User: What surface does this binder cover? The target is a chitinase from Legionella oakridgensis, possibly just one domain of it.

Target sequence: MRVLIVEDDPTNQMLASLWFKKAGVASSDITTVNNGQEAVELIIKNAKLSPAQLFDIIYMDNEMPQMGGEEATQKIRAVEKEQNLPAADIRTCSGTYEGVFPGANGRLNKPFVPKEFIALVQEKRAQQDSHRPQSPKPGFFTEPKPPEVKEEPPKGQSTPRHGS

Starting binder, a 90-residue minibinder: NLAGRVLVMKGENNIMYTYENEENEYIFIAYKKDGKAKIVLVVYDLDETRYEVTREYPLEVLYRLINDGDEELFDKVFEELYEEYKKKFL

Modelled complex:
């Protein structure tokens, strides 16, 4: 699960990072940029990597200097179409604007966390498992370098306690 | 004493702690801006309402918090922000 935080205010950047971590996203999978232009440039660069390092969720702040959230959202969608990339889940985040940018998937309410961030992360993971023909298998992506493993007793076996 | 605080983030020019008691969750955020230390106390109450206060400090304060782990300085700065929070919202 890769997350991009597009936010110009350092306080809000750090808070959003905290909430995604509480939602179970590893710190190494959370990336922060300061404006919409940086977001667009990073997505283009990451799409050219081998393997590509695309973002599953994009937290998009409402107002930023240079390129605002609405313009950034439109440019990201254009890049995705031009390069035939899967669409990221773009969520508008604002303290004062209650709308959703054209092209965005929805919004995140500030600052009620972690339940909203947990729900978003869980929803996105469920979509990936049901729609991706090459969804990474949990064991493949989540296997750390193997330590030497000792014997483990069989798991999941328990006699049902009687009902009453 | 805020010895139960948890370090969540630490970089060259920023640091974040969380602290929780029976009433509130506190998020202490400090970062460099415009040659000064900008320090923010964010408070979430039991209803998840967010309150925020900000103060500026000399940049040396930020680096003592980051590099030296100065607990006495942390407690002093936290108390100053907490007093401002109380006056403003309580």
């Amino acid at each position: 699960m890769r997350v991009l935080i597009v936010e110009d205010d350092p306080t809000n950047q750090m808070l959003a990072s905290l909430w995604f971590k509480k939602a179970g996203v590893a710190s190494s999978d959370i990336t922060t940029v300061n404006n919409g232009q940086e977001a667009v440039e990073l997505i283009i660069k990451n799409a050219k990597l081998s393997p590509a390092q695309l973002f599953d969720i994009i937290y998009m702040d409402n107002e930023m200097p240079q390129m605002g959230g609405e313009e950034a959202t439109q440019k990201i969608r254009a890049v995705e179409k031009e390069q035939n990339l899967p669409a990221a889940d773009i969520r508008t985040c604002s303290g004062t604007y209650e709308g959703v940018f054209p092209g965005a998937n929805g919004r995140l309410n500030k600052p009620f966390v972690p339940k909203e961030f947990i729900a978003l992360v869980q929803e996105k993971r469920a979509q990936q498992d049901s729609h991706r023909p090459q969804s990474p298998k949990p064991g493949f992506f989540t296997e750390p370098k193997p330590p030497e493993v000792k014997e483990e007793p069989p798991k999941g076996q328990s006699t049902p306690r009687h009902g009453s | 004493n805020l010895a139960g605080r948890v370090l969540v983030m630490k970089g060259e020019n920023n640091i974040m702690y969380t602290y929780e008691n029976e009433e509130n969750e506190y998020i202490f955020i400090a970062y460099k801006k415009d040659g000064k230390a900008k320090i923010v106390l964010v408070v979430y109450d039991l209803d998840e309402t967010r309150y925020e206060v900000t103060r500026e400090y000399p940049l040396e304060v930020l680096y003592r918090l980051i590099n030296d782990g100065d607990e006495e300085l942390f407690d002093k700065v936290f108390e100053e922000l907490y007093e401002e929070y109380k006056k403003k919202f309580l």

Model: The binder lays a beta sheet across a target helix bearing Pro10, Thr11, Met14, Leu15, Leu18, Trp19, Lys21 and Lys22, and reaches a neighbouring stretch from Pro111 to Lys115. Much of this surface is nonpolar, with lysines at its edges. All structures and binding outcomes here are computed, and none has been measured.

User: The starting design is the incumbent, the best so far. Its Ile27, on strand 3, packs against the target's Leu15, Leu18 and Trp19. Does I27R make it a weaker binder?

Model: Yes, it is predicted to be far weaker. The variant has no reliable docked arrangement, so its contacts cannot be read. Arginine would put a charge among hydrophobic side chains, probably with too little water to stabilise it.

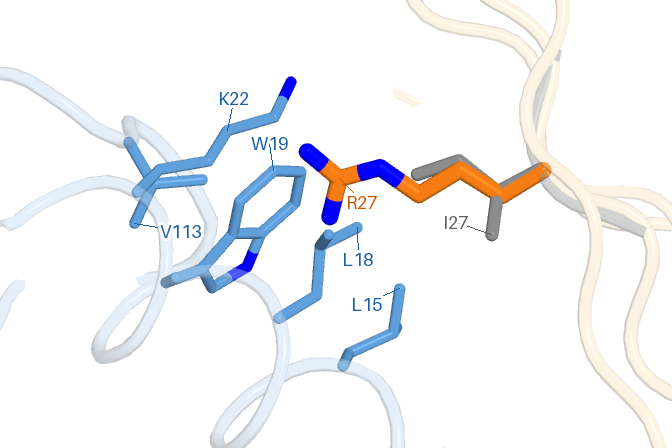
I27R overlaid on the earlier pose, with the old side chain gray, the new one orange, and target residues including Leu15, Leu18 and Trp19 blue. In every panel, a dashed line is a polar contact in that particular model; the text follows the consensus of the predictions, so the two can differ.

User: Binder Val8, on strand 1, rests against the target's Leu18 and makes a backbone hydrogen bond to Lys21. Is the V8A variant a poorer binder than the incumbent?

Model: No, it is modelled as equivalent. Alanine gives up the Leu18 contact but keeps the hydrogen bond, which needs no particular side chain. Valine's packing seems to add little. A tie leaves the incumbent in place.

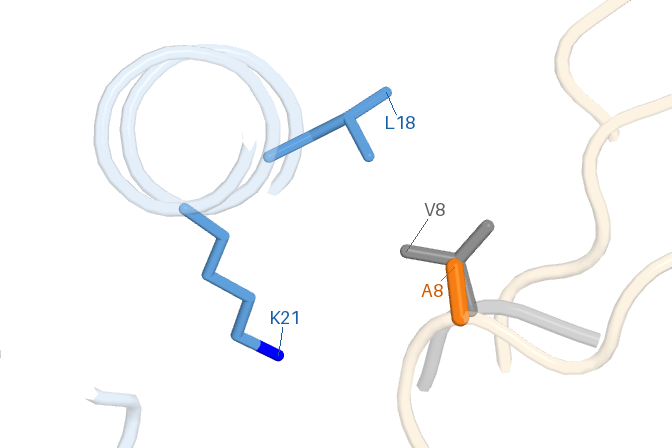
V8A beside the target's Leu18 and Lys21.

User: Ala3 sits in a binder loop, without lasting target contact. If A3P were made, would you call the result stronger or weaker?

Model: Neither; predicted binding is comparable. The pose shifts, but proline makes no lasting contact either, and the loop appears to tolerate its rigidity.

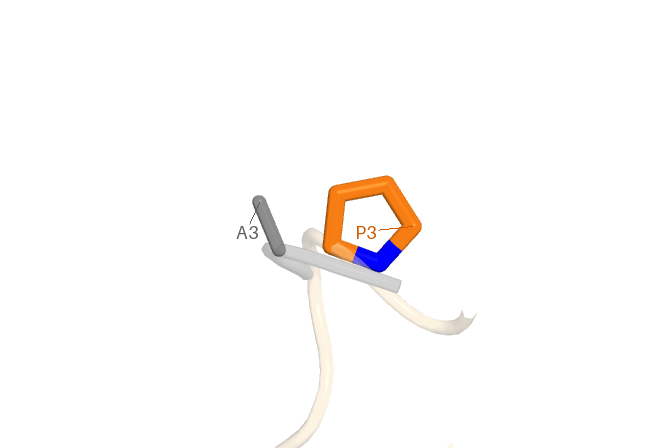
A3P, with the old binder overlaid on the new pose and no target residue close enough to show.

User: Binder Val40, on strand 4, only grazes the target's Thr11. Suppose V40S were present. Would this become a poorer binder?

Model: Yes, a poorer one by prediction. Serine grazes Thr11 too, and the pose moves, so direct contacts do not explain the loss. Valine favors beta strands more than serine does and may help hold the sheet in shape.

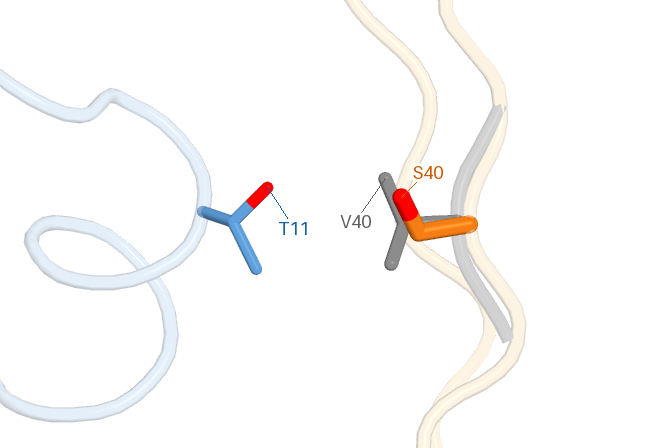
V40S near the target's Thr11, with the old binder overlaid on the new pose.

User: Ile15, on the binder's strand 2, brushes the target's Met14. If the binder carried I15M, would binding get stronger?

Model: No, it is expected to stay about the same. Methionine also just brushes Met14, and binder Tyr31 stops packing against the target's Thr11 at no evident cost. Either nonpolar side chain seems adequate at this marginal position.

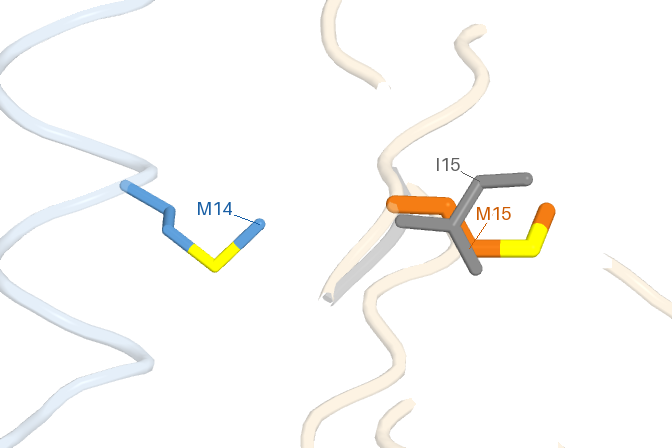
I15M next to the target's Met14.

User: Binder Met16, on the same strand, lies against the target's Met14 and Leu18. Tell me whether the M16I variant gains or loses affinity.

Model: It loses predicted affinity. Isoleucine keeps Met14 but no longer reaches Leu18, while binder Tyr31 trades its packing on Thr11 for packing on Met14. A long, flexible side chain probably spans this part of the helix better than a shorter, branched one.

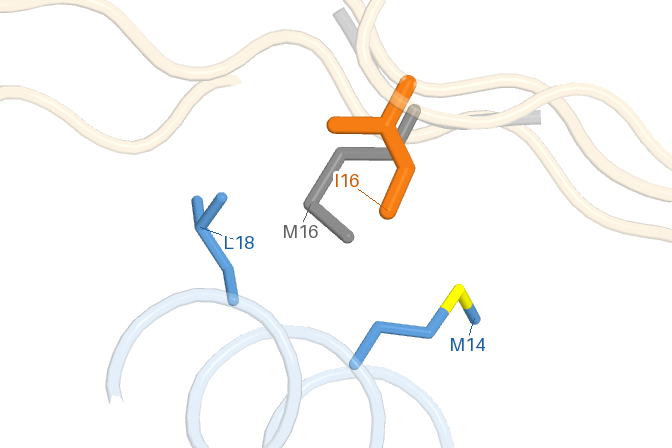
M16I with the target's Met14 and Leu18.

User: Back to binder Ile27, which meets the target's Leu15, Leu18 and Trp19. Does I27L make the binder weaker?

Model: No, computed binding is essentially unchanged. Leucine packs only against Trp19, and binder Val8 loses its backbone hydrogen bond to the target's Lys21. Taken with the arginine trial, this suggests that nonpolar character matters more here than the exact contacts.

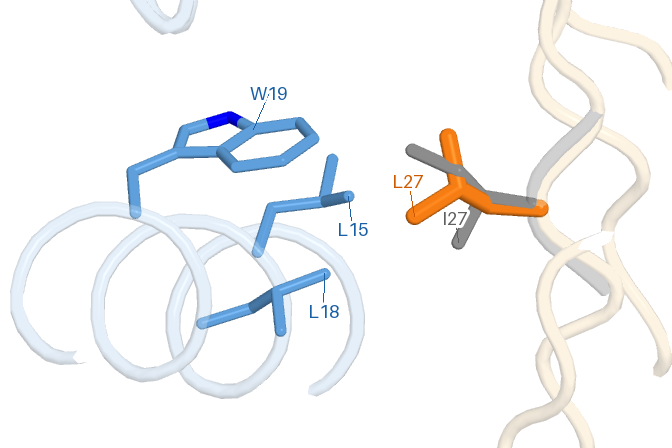
I27L by the target's Leu15, Leu18 and Trp19, with the old binder overlaid on the new pose.

User: Binder Arg50, on strand 5, hydrogen-bonds to the target's Asn12 and leans on Pro111. Is the R50Q variant a poorer binder than the incumbent?

Model: No, it is predicted to be a better binder, and it becomes the incumbent. Glutamine keeps the Pro111 contact and drops the hydrogen bond, so the contacts alone do not account for the gain. A smaller, neutral side chain may be easier to bury against proline than a charged one.

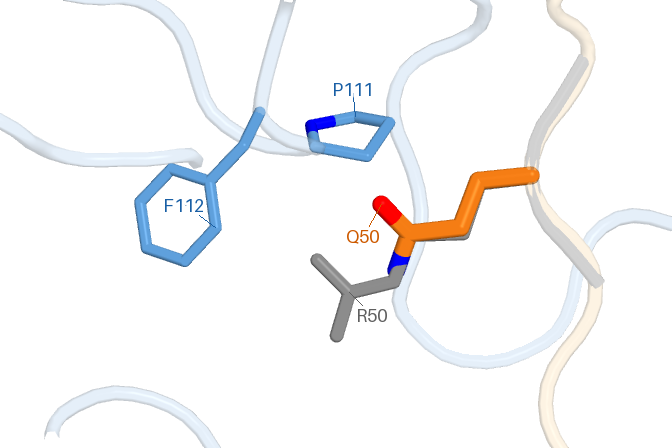
R50Q near the target's Pro111 and Phe112, with the old binder overlaid on the new pose.

User: So R50Q is carried forward. Binder Lys38, on strand 4, has no persistent contact with the target. If K38E were made, would the result be stronger or weaker?

Model: Much weaker in the prediction, with no dependable pose. No lost contact explains this. Reversing the charge might disturb the binder's own fold or its longer-range electrostatics with the target, but that is conjecture.

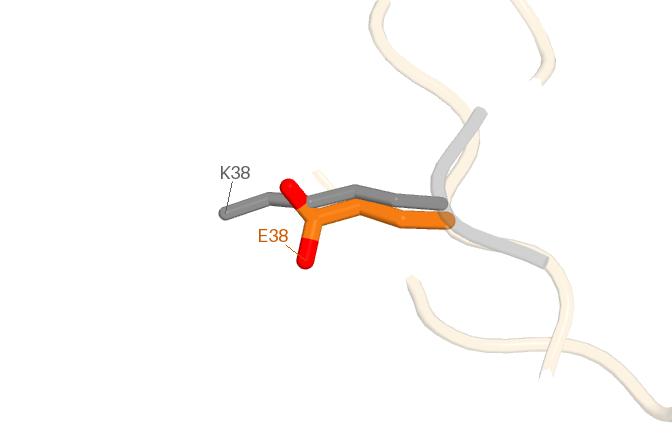
K38E, with no target residue near enough to draw.

User: Arg64, in the binder's first helix, also lacks steady target contact. Suppose R64K were present. Would the binder become poorer?

Model: No, it is modelled as about as good as before. The pose shifts, though lysine remains unengaged. Keeping the positive charge away from the interface plausibly changes little.

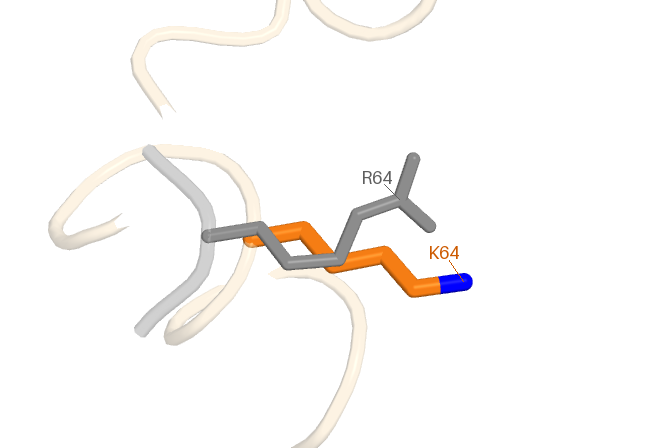
R64K, with no target residue within the close-up's range.

User: Phe89, in the binder's second helix, has no regular partner on the target. If the binder carried F89E, would binding get stronger?

Model: No, predicted binding stays about level. Glutamate finds no partner either, which likely explains why so drastic a chemical change passes unnoticed.

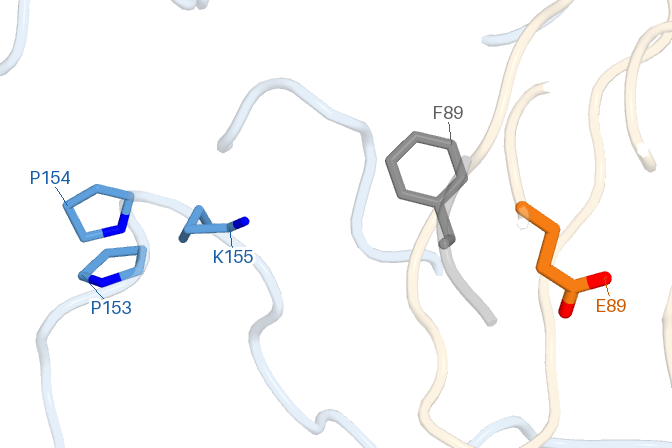
F89E with the target's Pro153, Pro154 and Lys155.

User: Leu46, in a binder loop, makes no consistent target contact. Tell me whether the L46P variant gains or loses affinity.

Model: Neither; computed affinity is much the same. The binder settles somewhat differently, and proline forms no consistent contact. This loop apparently accepts a more constrained backbone.

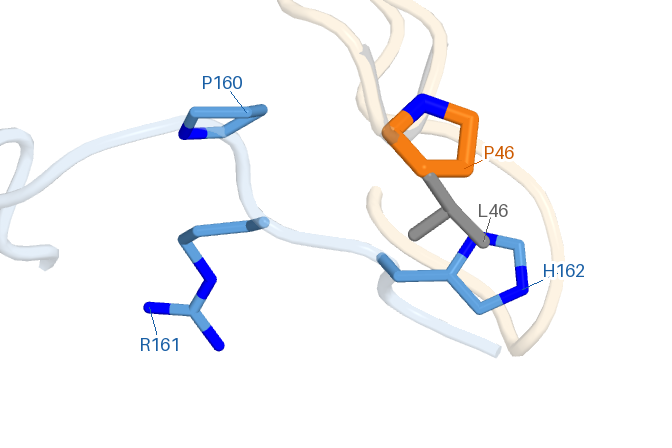
L46P with the target's Pro160, Arg161 and His162, the old binder overlaid on the new pose.

User: Lys88, in the binder's second helix, holds on to nothing in the target. Does K88R make the binder weaker?

Model: No, binding is expected to be unchanged. Arginine offers more hydrogen-bond donors, but it gains no stable target contact in which to use them.

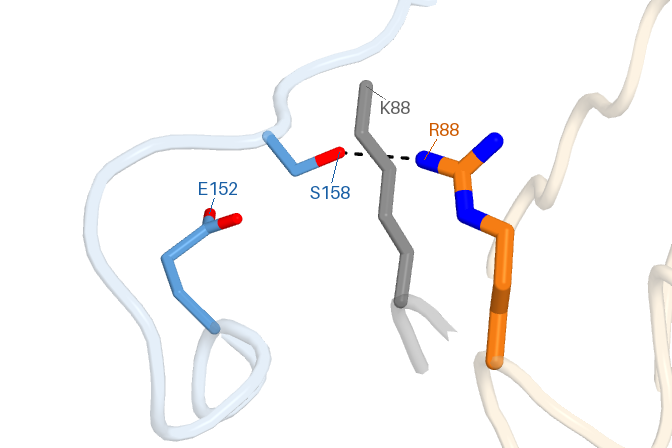
K88R with the target's Glu152 and Ser158.

User: Leu90, the binder's C-terminal residue, has no sustained target contact. Is the L90Q variant a poorer binder than the incumbent?

Model: No, an equivalent one by prediction. Glutamine is likewise unattached, so polarity at the chain's end seems to matter little.

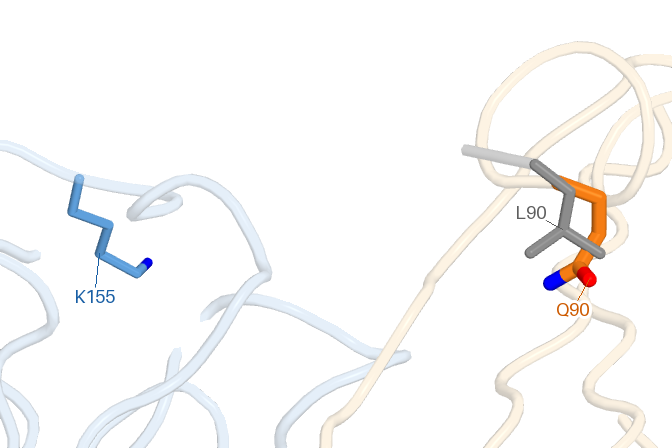
L90Q with the target's Lys155.

User: Consider binder Lys88 again, with no steady target partner. If K88M were made, would you call the result stronger or weaker?

Model: Neither; modelled binding is comparable. Methionine makes no steady contact. Since lysine, arginine and methionine fare alike, the charge here is probably unimportant to the interface.

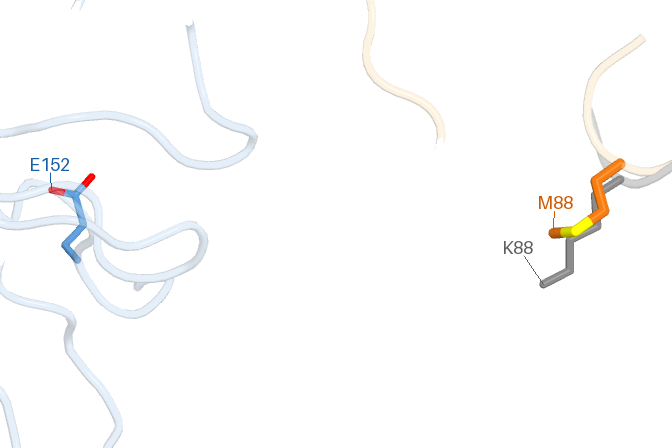
K88M with the target's Glu152.

User: Asp47, in a binder loop, does not reliably touch the target. Suppose D47E were present. Would the binder become poorer?

Model: No, it is predicted to do about as well. Glutamate carries the same charge a little farther out and still secures no contact, so the extra reach appears to bring nothing.

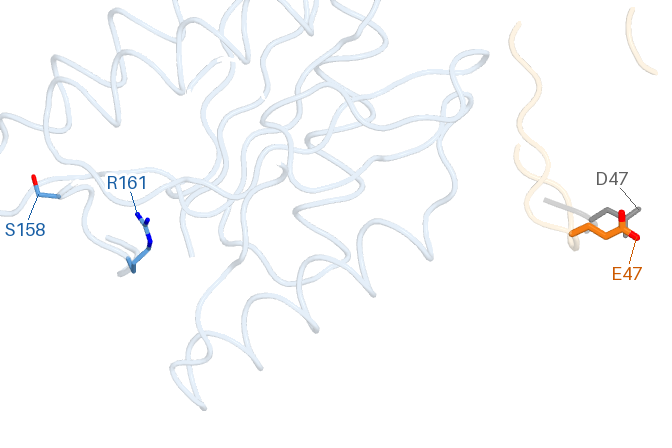
D47E with the target's Ser158 and Arg161.

User: Binder Ile29, on strand 3, nestles against the target's Met14 and Leu15. If the binder carried I29N, would binding get stronger?

Model: No, predicted binding weakens sharply, and no trustworthy pose emerges. Asparagine would bring a polar amide to a greasy surface with little to satisfy its hydrogen bonds. It also suits a strand less well than isoleucine, and both effects may contribute.

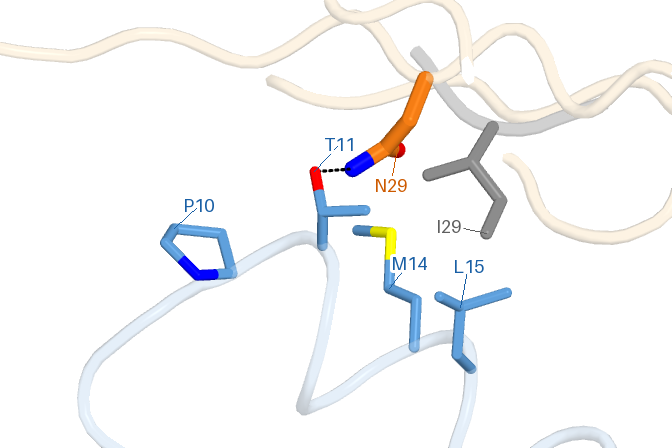
I29N facing the target's Pro10, Thr11, Met14 and Leu15.

User: Binder Glu52, on strand 5, makes only glancing contact with the target's Thr11. Tell me whether the E52M variant gains or loses affinity.

Model: It gains predicted affinity and becomes the incumbent. Methionine packs against Thr11. A flexible nonpolar side chain can probably cover threonine's methyl group without the cost of stripping water from a carboxylate.

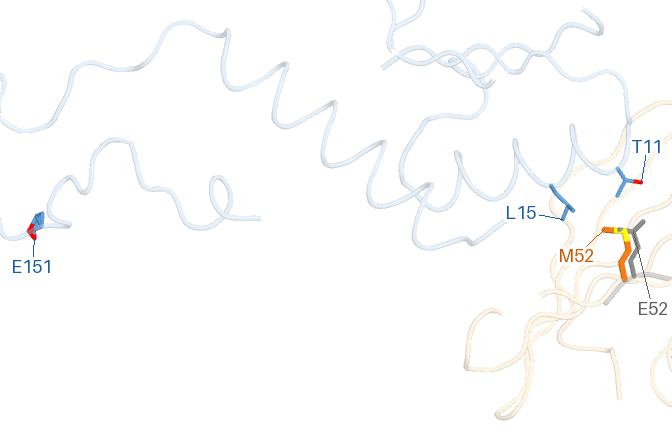
E52M with the target's Thr11, Leu15 and Glu151.

User: Which design comes out best overall?

Model: The one carrying R50Q/E52M, which is predicted to bind far better than the start, with a confidently modelled interface.

Final sequence: NLAGRVLVMKGENNIMYTYENEENEYIFIAYKKDGKAKIVLVVYDLDETQYMVTREYPLEVLYRLINDGDEELFDKVFEELYEEYKKKFL

Compared with the start, binder Val40 now packs against the target's Thr11. Binder Tyr44 adds contact with Pro114 and a hydrogen bond to the Phe112 backbone, and binder Glu48 nestles against Pro114 and Lys115. Val8's hydrogen bond to Lys21 is gone. These differences cannot be assigned to either substitution alone.

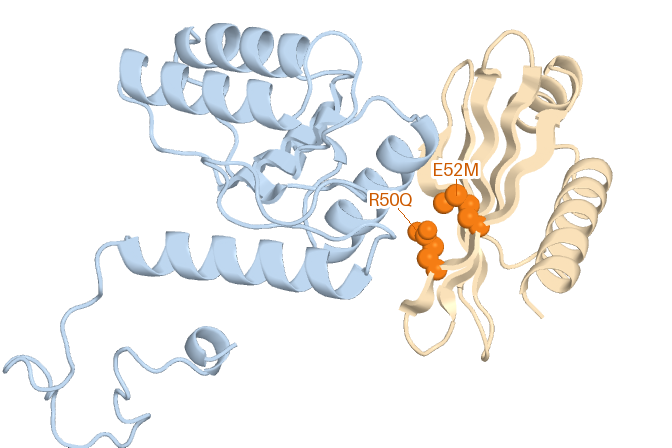
The final complex, with the target pale blue, the binder pale orange and the R50Q/E52M side chains as orange spheres.

User: What does this target want from a binder?

Model: The predictions favor a nonpolar sheet face over the target's Met14, Leu15, Leu18 and Trp19. On the binder, that means isoleucine or leucine at 27, isoleucine at 29, and methionine's reach at 16. Near the target's Thr11 they favor valine at binder position 40 and methionine at 52, and against Pro111 they prefer neutral glutamine to arginine at 50.

In the model, binder Tyr31 and Tyr44 add packing and hydrogen bonds, while Glu25 and Glu48 form salt bridges with the target's Lys22 and Lys115. These positions are not varied, so their importance is untested. The substitutions tried in the binder's loops and helices make little predicted difference.

The predictions argue against charged or polar side chains in the hydrophobic centre, as with I27R and I29N, against isoleucine at 16 and serine at 40, and against glutamate in place of Lys38, even though that residue has no steady contact with the target.